Nanobody design against a bacterial plasmid stabilization protein

The target was a bacterial plasmid stabilization protein, possibly a single domain of it.

Target sequence: MYTIVVSHSAEKDLERLPNAILKRVVIAIDGLASEPRPSGCKKLKGEKEQLYRVRIGDYRIIYMIADKIQVVDIRRIRHRKEVYE

Starting nanobody, numbered sequentially rather than by an antibody scheme: QVQLVESGGGLVQAGDSLTLSCAASGRTDSIIMLGWFRQHPGKEREFVASIIKVIGITYYADSVKGRFTISRDDVKNMVYLQMNSLKPEDTAVYYCAADTKDSTDDDFNYFPYWGQGTQVTVSS

The predicted pose of the binder on its target:
């Protein structure tokens, strides 16, 4: 099982989520501990990090996988609209 | 199929500290959220504190912030409530509660599983 850690930014993002989305996000994060690359995840291109994204409704969970130490680092939880407002 | 058993309640004096424990058994791998609620005589149960099991993020009612701390031990399937600077107003039956990933209710504040409760009495 992977250890889940949450960045400071992602912690603040969680605080702003609607309650219904928060539960779905928590269930998805729990699933990442046993399967960090679930069906529907997408690897994002980055310079130095293995960043991935999963979709939960209109929200995206952005996370990093460090396989050698079995860590999933939750970086951001962003609404799709925040990119285009 | 989650069972919760609280312990650690009792009679204490104002200003004292007390730690409540909750042992979870059954389908504990399905638990996503653990919490503490309390019920004053003649009133509805009210939220005290909760913790997201997988990430350890905690939430507190305003009336207990700075005095109470929720924590968990995932190896032992325990959740704790450390209560400091207790006041007579904290007198209540305290309940452990759990939500699971198998629950059909989307409300984050809905907890389908409850313990039997433990009495905390704070005298002046």
């Amino acid at each position: 099982m992977y250890t889940i850690v949450v960045s400071h930014s992602a912690e603040k993002d969680l605080e702003r989520l609607p309650n219904a989305i928060l539960k779905r996000v928590v269930i998805a994060i729990d699933g990442l501990a046993s399967e960090p690359r679930p069906s529907g995840c997408k690897k994002l291109k980055g310079e130095k990090e293995q960043l991935y994204r999963v979709r939960i409704g209109d929200y995206r969970i952005i996370y990093m996988i460090a396989d050698k130490i079995q860590v999933v680092d939750i970086r951001r939880i962003r609404h799709r609209k925040e990119v285009y407002e | 199929q989650v069972q919760l058993v609280e312990s650690g309640g009792g009679l204490v004096q104002a200003g004292d500290s007390l730690t409540l424990s909750c042992a979870a058994s059954g389908r504990t791998d399905s638990i996503i959220m653990l919490g503490w609620f309390r019920q004053h005589p003649g009133k509805e149960r009210e939220f005290v504190a909760s913790i997201i099991k997988v990430i350890g993020i905690t939430y507190y009612a305003d009336s207990v912030k700075g005095r109470f701390t929720i924590s968990r031990d995932d190896v032992k399937n325990m959740v704790y409530l450390q209560m400091n600077s207790l006041k007579p107003e904290d007198t209540a039956v305290y309940y452990c509660a759990a939500d699971t990933k198998d629950s059909t209710d989307d409300d984050f504040n809905y907890f389908p599983y409850w313990g039997q409760g433990t009495q905390v009495t704070v005298s002046s």

However plausible they look, the structures and binding effects described here were computed, not measured.

For the I57T/D99E/K101R/F108P mutant, predicted binding was far worse than for its parent, the starting nanobody. In the parent, CDR2 residue I57 lay against target E11. In CDR3, D99 formed a salt bridge with target K23, K101 lay along target I27 and paired with D30, and F108 covered target N19, L22 and K23. The mutant could not be placed reliably, so the loss could not be traced to one mutation.

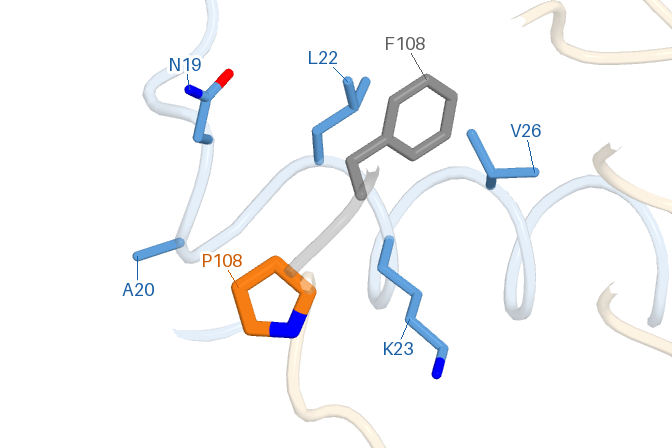
F108P near target N19, A20, L22, K23 and V26, with the old side chain in gray, the new one in orange and target residues in blue. In every panel, a dashed line is a polar contact in that particular model; the text goes by what most predictions agree on, which may be fewer bonds.

With I57N/D99Q, the binder was predicted to grip the target less well than the parent. The polar N57 only grazed target E11 and L14, where isoleucine had rested against E11. The neutral Q99 gave up the salt bridge to target K23 and hardly reached it. Either change could have been responsible.

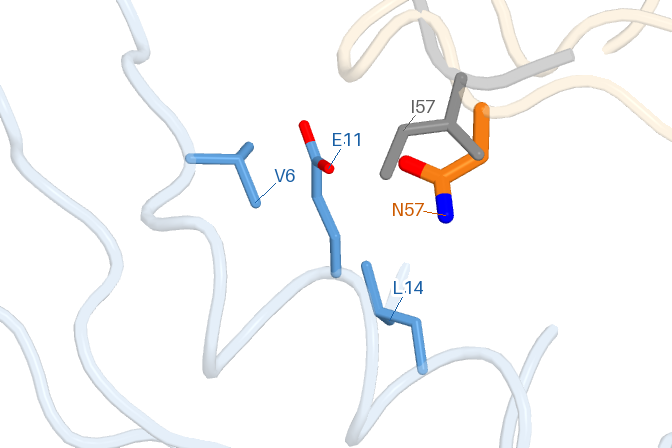
I57N with target V6, E11 and L14.

What I52L/K101T/S103T/D106E did was sharply reduce predicted binding. The parent's I52, in CDR2, sat on target V26, while S103 and D106 in CDR3 made only glancing contacts around target K23. No dependable pose emerged. Threonine at 101 could not have kept the salt bridge to target D30, though that was only one possible cause.

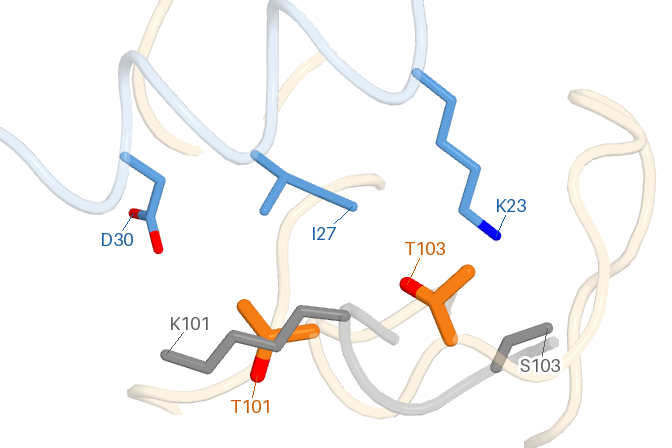
K101T and S103T with target K23, I27 and D30.

Adding V54F/K101S was expected to weaken binding. In CDR2, the larger F54 traded valine's contacts with target I4 and D30 for V6, V26 and I29, while S101 lost the salt bridge and scarcely reached I27 or D30. Binder I32 shifted off target K23 to gain V26 and D30, and binder I57 picked up L14. The added hydrophobic contact apparently did not make up for what was lost.

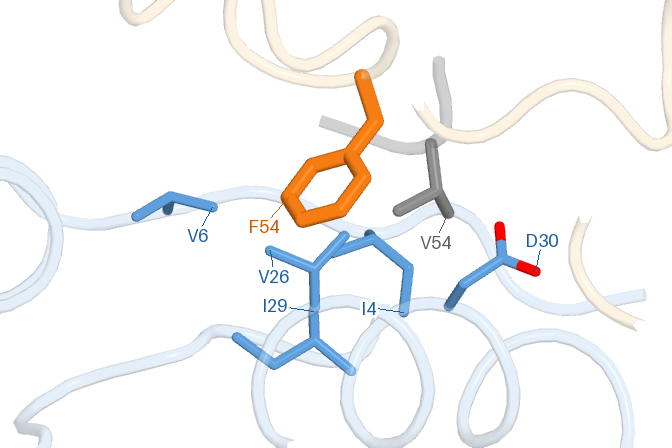
V54F among target I4, V6, V26, I29 and D30.

If tested, I55W/Y59P/K101I/D106Q was predicted to come out far behind the parent. CDR2 residue I55 had rested on I4 and V6 in the target's strand, and Y59 had brushed target L22. The mutant had no trustworthy pose. Crowding by tryptophan, backbone strain from proline and loss of the charge at 101 were all plausible causes.

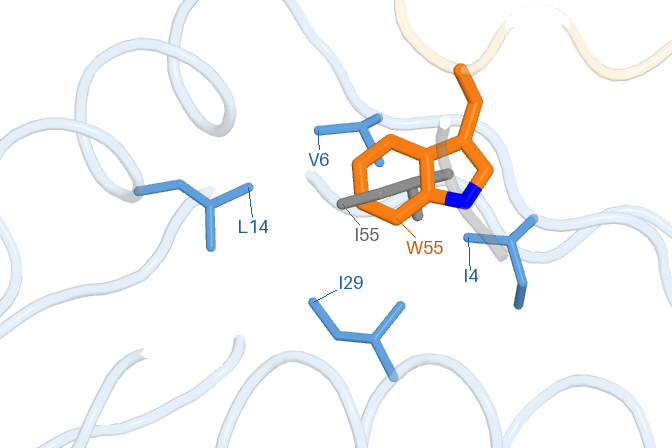
I55W beside target I4, V6, L14 and I29.

For V54R/S103A, the modelled interface was about as good as the parent's. R54 kept valine's contacts with target I4 and D30, reached A33 and added a salt bridge to D30. A103, like serine, only skimmed target K23. Position 54 thus had room for a long, charged side chain, but the extra ion pair brought no net gain in this combination. The parent was kept.

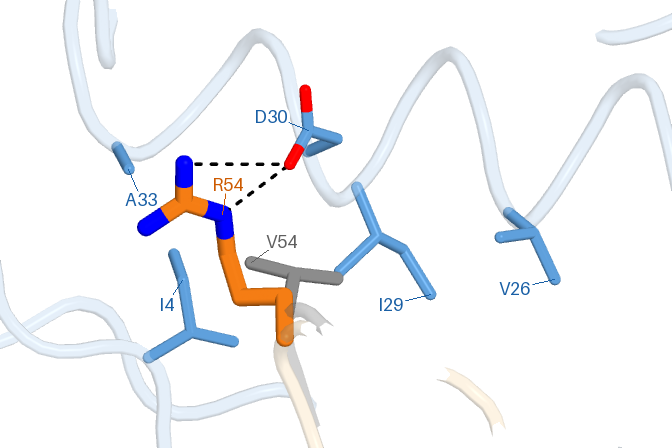
V54R with target I4, V26, I29, D30 and A33.

With K101S/S103D, the predicted grip was weaker. Serine again removed the lysine that had spanned target I27 and D30, and aspartate put a negative charge at a position close to target K23. The pose was too uncertain to show whether that charge found a partner.

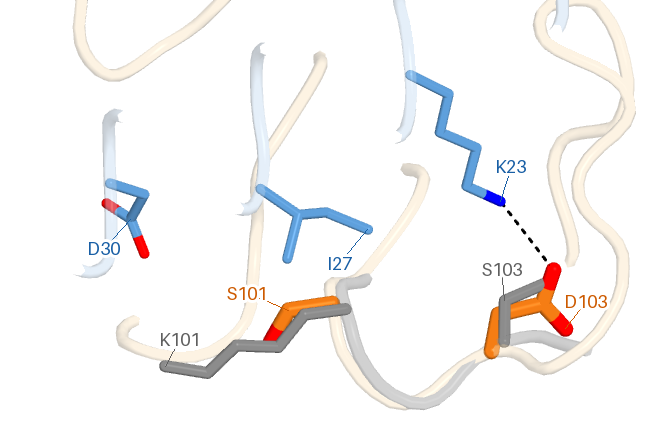
K101S and S103D with target K23, I27 and D30.

The effect of S103Y/F108Y was to lower predicted binding. Y103 made no more of target K23 than serine had. Y108 rested on target A20, leaving the N19, L22 and K23 surface that phenylalanine had covered. In the altered pose, binder Y59 met target E15 and binder D99 lay against K23. The added hydroxyl may have suited the old site poorly, although the mutation at 103 could also have contributed.

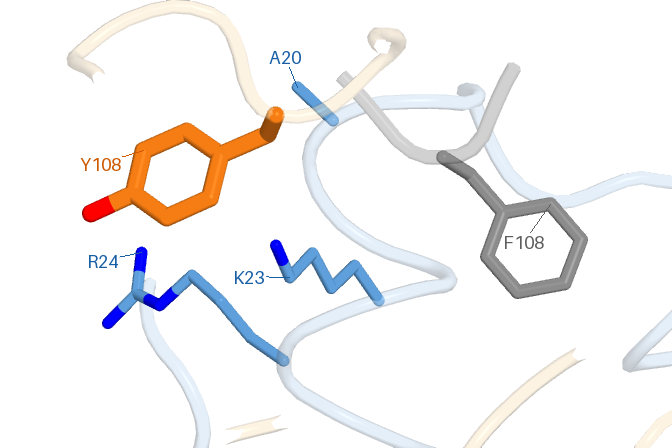
F108Y with target A20, K23 and R24, the old binder overlaid on the new pose.

Adding I32G/S103G was expected to make binding far weaker. I32, in CDR1, had lain against K23 and I27 on the target helix, whereas S103 had contributed little direct contact. No reliable pose was found. Stripping away the isoleucine probably left a gap against the helix, and the glycines may also have loosened both loops.

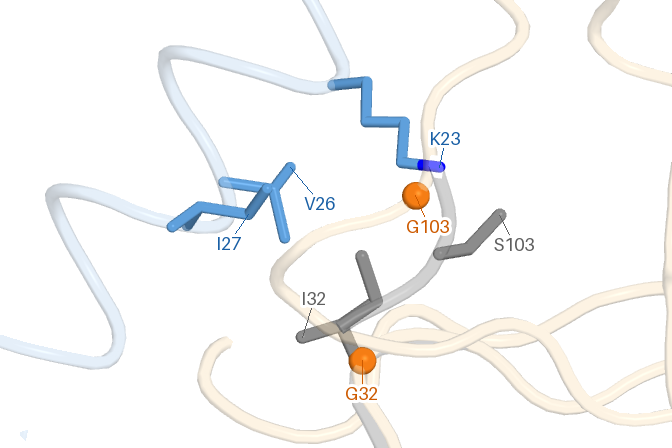
I32G and S103G with target K23, V26 and I27, the mutant overlaid on the parent's pose.

In a test, D106N/F108G was expected to finish about level with the parent. G108 lost the ring's contacts with target L22 and K23 and only brushed N19 and A20, while N106 stayed marginal near A20. Binder N109 gained a hydrogen bond to target N19, which may have offset the loss. The aromatic ring was therefore dispensable in this setting, but the parent stayed unchanged.

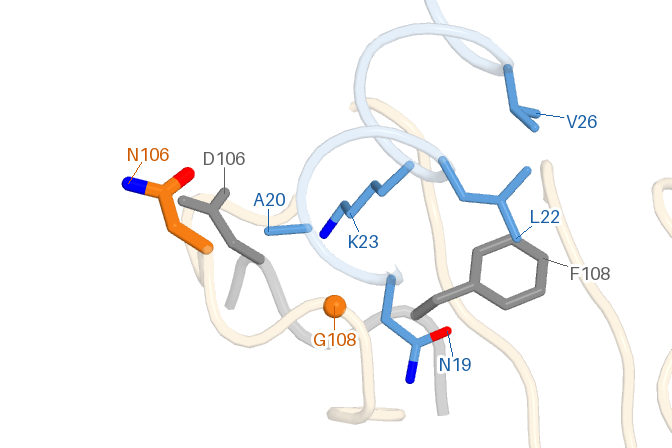
F108G and D106N with target N19, A20, L22, K23 and V26.

For I52P/I57P/S103T/D106E, predicted binding was much poorer. Prolines replaced the CDR2 isoleucines that had touched target V26 and E11, alongside conservative changes at lightly engaged CDR3 positions. The mutant could not be positioned with confidence. Proline restricts the backbone and lacks an amide hydrogen, so distortion of CDR2 was a reasonable but unproven explanation.

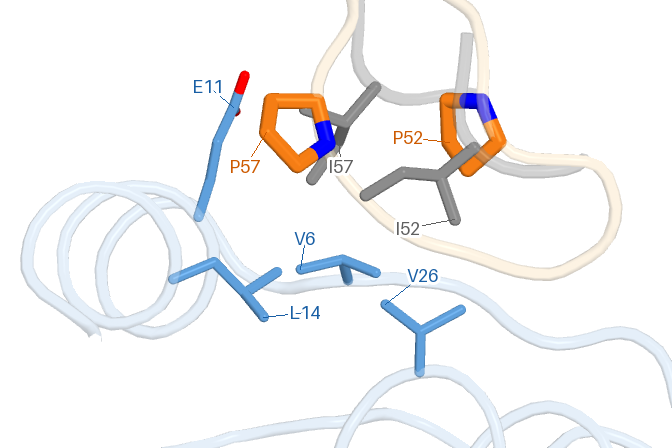
I57P and I52P with target V6, E11, L14 and V26, the mutant overlaid on the parent's pose.

With D105N/D106P, the binder was predicted to grip the target far better, and this mutant became the parent. The contacts at these positions did not explain the gain: N105 kept the backbone hydrogen bond to target K23, and P106 skimmed N19, A20 and K23 as aspartate had. Proline may have steadied CDR3 in its bound shape, or removing adjacent negative charges may have eased repulsion within this acidic loop.

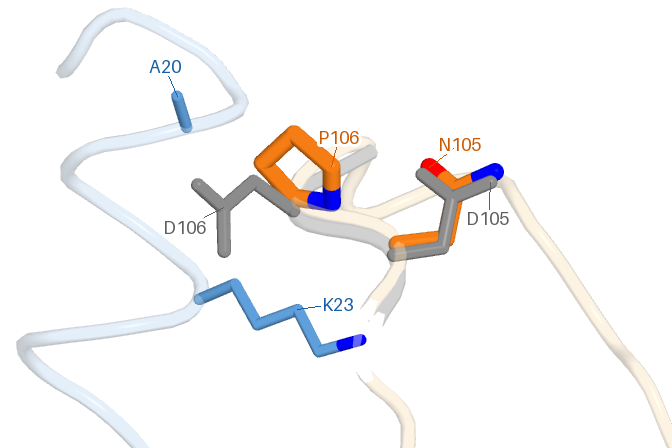
D106P and D105N with target A20 and K23.

What I52V/I55V/T100I/F108L did was greatly reduce predicted binding. V52 still met target V26, and V55 added L14 and I29 to its contact with V6. Binder V54 and I57 also gained target I29 and L14, respectively. In CDR3, I100 lost threonine's faint touch on target K23, and L108 kept L22 and K23 but lost N19. These shifts hardly accounted for so large a drop, though the smaller side chains may have fitted less snugly.

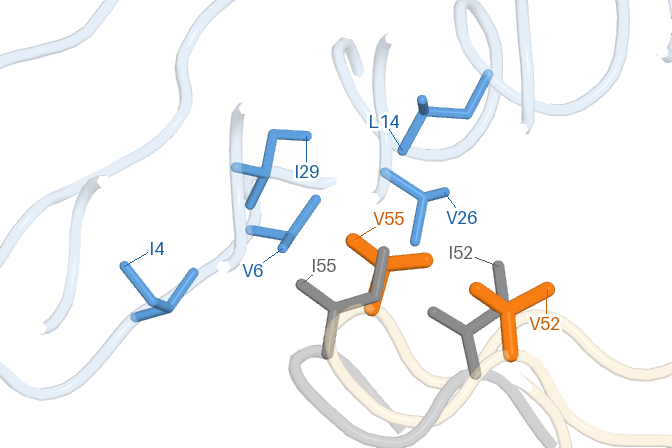
I55V and I52V with target I4, V6, L14, V26 and I29.

Adding S103D/D107E was expected to weaken binding. D103 turned a glancing contact with target K23 into a salt bridge, and binder I55 regained a contact with target I4 that this parent lacked. E107, also in CDR3, still grazed K23 but no longer N19. The contacts looked favorable overall and left the decline unexplained.

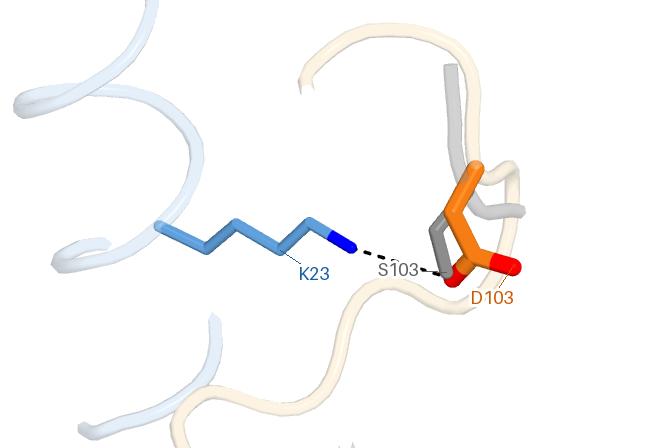
S103D with target K23.

If tested, I57F/F108M was predicted to come out roughly even with the parent. F57 extended beyond target E11 to V6 and L14, flexible M108 kept L22 and K23 while exchanging N19 for V26, and binder V54 gained target I29. Both sites accepted a different hydrophobic side chain, but the broader contact gave no clear advantage and neither mutation was carried forward.

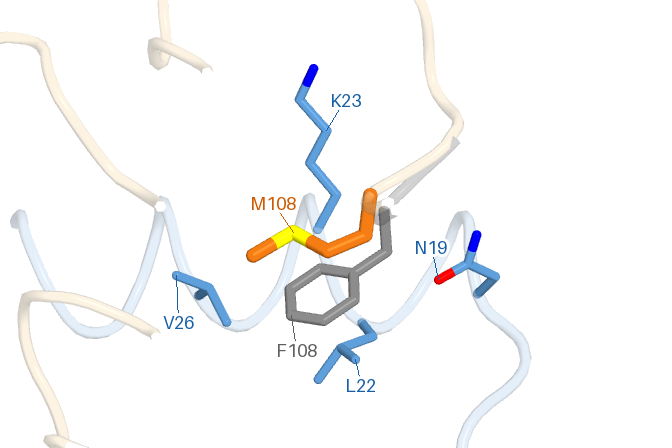
F108M with target N19, L22, K23 and V26.

For D29S/M33L/S103D/D107E, the modelled interface bound better, and this mutant became the parent. D103 again formed a salt bridge with target K23, E107 lightly touched N19 and K23, and binder I55 recovered target I4. Binder positions 29 and 33, in CDR1, made no lasting target contact before or after. Yet S103D/D107E alone had hurt the same parent, so the CDR1 pair made the difference, perhaps by changing how the loop was supported.

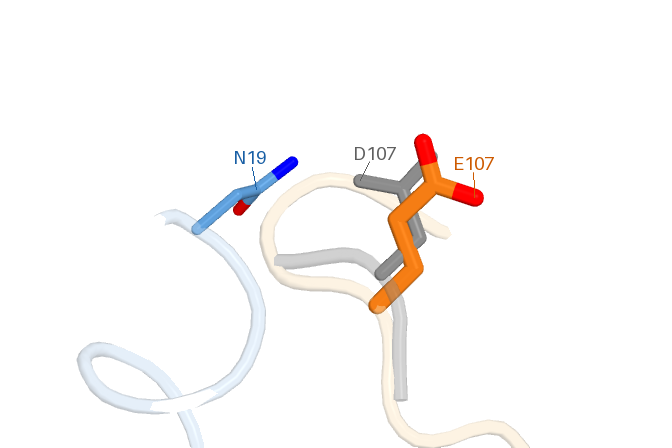
D107E with target N19.

With V54P/K101R/N105H/P106D, the predicted grip was far weaker. P54 kept target D30 but exchanged I4 for V26, and R101 preserved lysine's contacts with I27 and D30. H105 added hydrogen bonding and side-chain contact with target K23, while D106 remained peripheral. Elsewhere, binder I55 lost target I4, and the D103 salt bridge to K23 broke. Putting a proline into CDR2 and taking one out of CDR3 may have unsettled both loops.

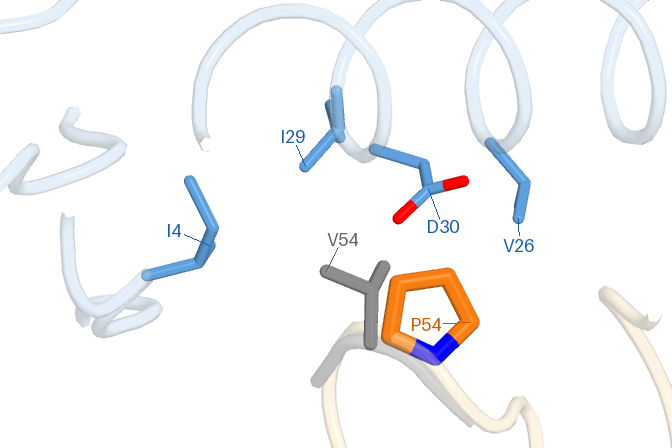
V54P with target I4, V26, I29 and D30.

The effect of D99Q/N109G was to boost predicted binding, and both mutations were carried forward. Q99 gave up its salt bridge to target K23, and position 109 had no persistent target contact either way. Binder D103, however, gained a backbone hydrogen bond to K23, F108 shifted its side-chain contact from target N19 to V26, and V54 reached target I29. D99Q had been part of a weaker mutant earlier. Here D103 may have made the charge at 99 redundant, while glycine may have let CDR3 settle closer.

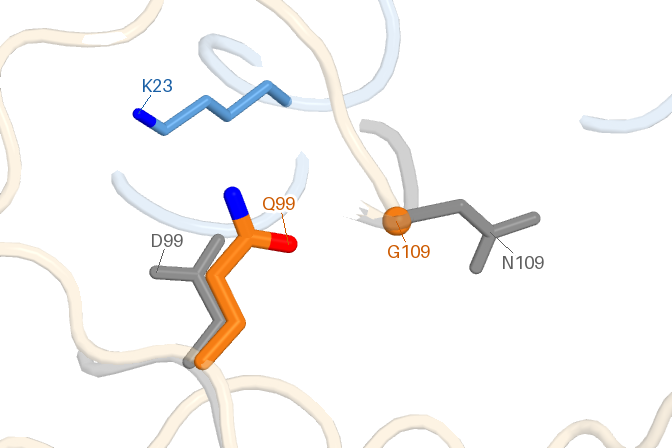
D99Q and N109G with target K23.

Adding I52L/N105K was expected to make binding much weaker, so the parent was kept. L52 still rested on target V26, and K105 retained the backbone hydrogen bond to K23. Nearby, though, binder V54 lost target I4 and I29, I55 gave up V6 while gaining I29, and I57 picked up V6. Leucine's different branching may have displaced CDR2, and a lysine near target K23 may have added repulsion.

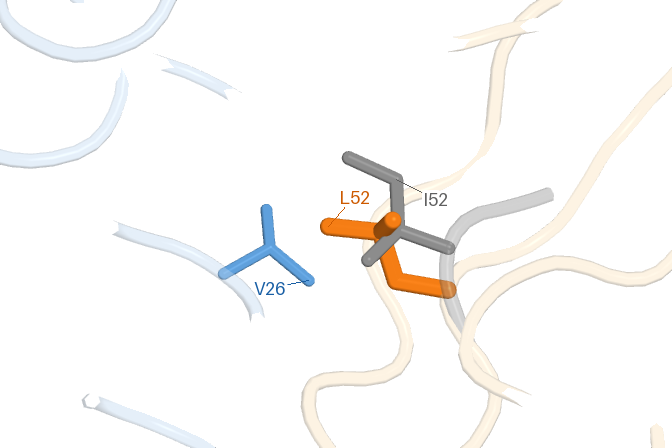
I52L with target V26.

The best design overall was the D99Q/N109G mutant, which carried D29S/M33L/D99Q/S103D/D105N/D106P/D107E/N109G relative to the start. It was predicted to bind far better than the starting nanobody, with a confidently modelled interface.

Final sequence: QVQLVESGGGLVQAGDSLTLSCAASGRTSSIILLGWFRQHPGKEREFVASIIKVIGITYYADSVKGRFTISRDDVKNMVYLQMNSLKPEDTAVYYCAAQTKDDTNPEFGYFPYWGQGTQVTVSS

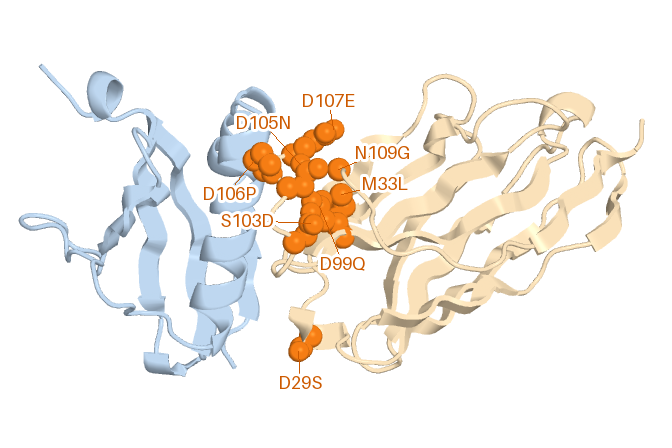
The final complex, with the target in pale blue, the binder in pale orange and side chains that differ from the start as orange spheres.

The predictions favored hydrophobic side chains against the target's helix and neighboring strand: binder I32 on target K23 and I27, I52 on V26, V54 on I4, I29 and D30, and I55 on I4 and V6. Every mutant that changed 32, 52 or 55 fared far worse, although none changed them alone. Binder I57, on target E11, and F108, on L22, K23 and V26, were more forgiving. Phenylalanine at 57 together with methionine at 108 was tolerated, as were arginine at 54 and glycine at 108 in their own combinations.

Among polar contacts, the predictions favored K101 paired with target D30, since no mutant replacing it held level. They also favored engaging target K23 through a salt bridge from D103 and backbone hydrogen bonds involving 103 and 105. The gains came with N105/P106, S29/L33 and Q99/G109, pairs that themselves added no direct contact and probably helped shape the loops. The predictions argued against prolines in CDR2, glycine at 32, and assuming that another salt bridge or a wider hydrophobic contact would by itself tighten binding.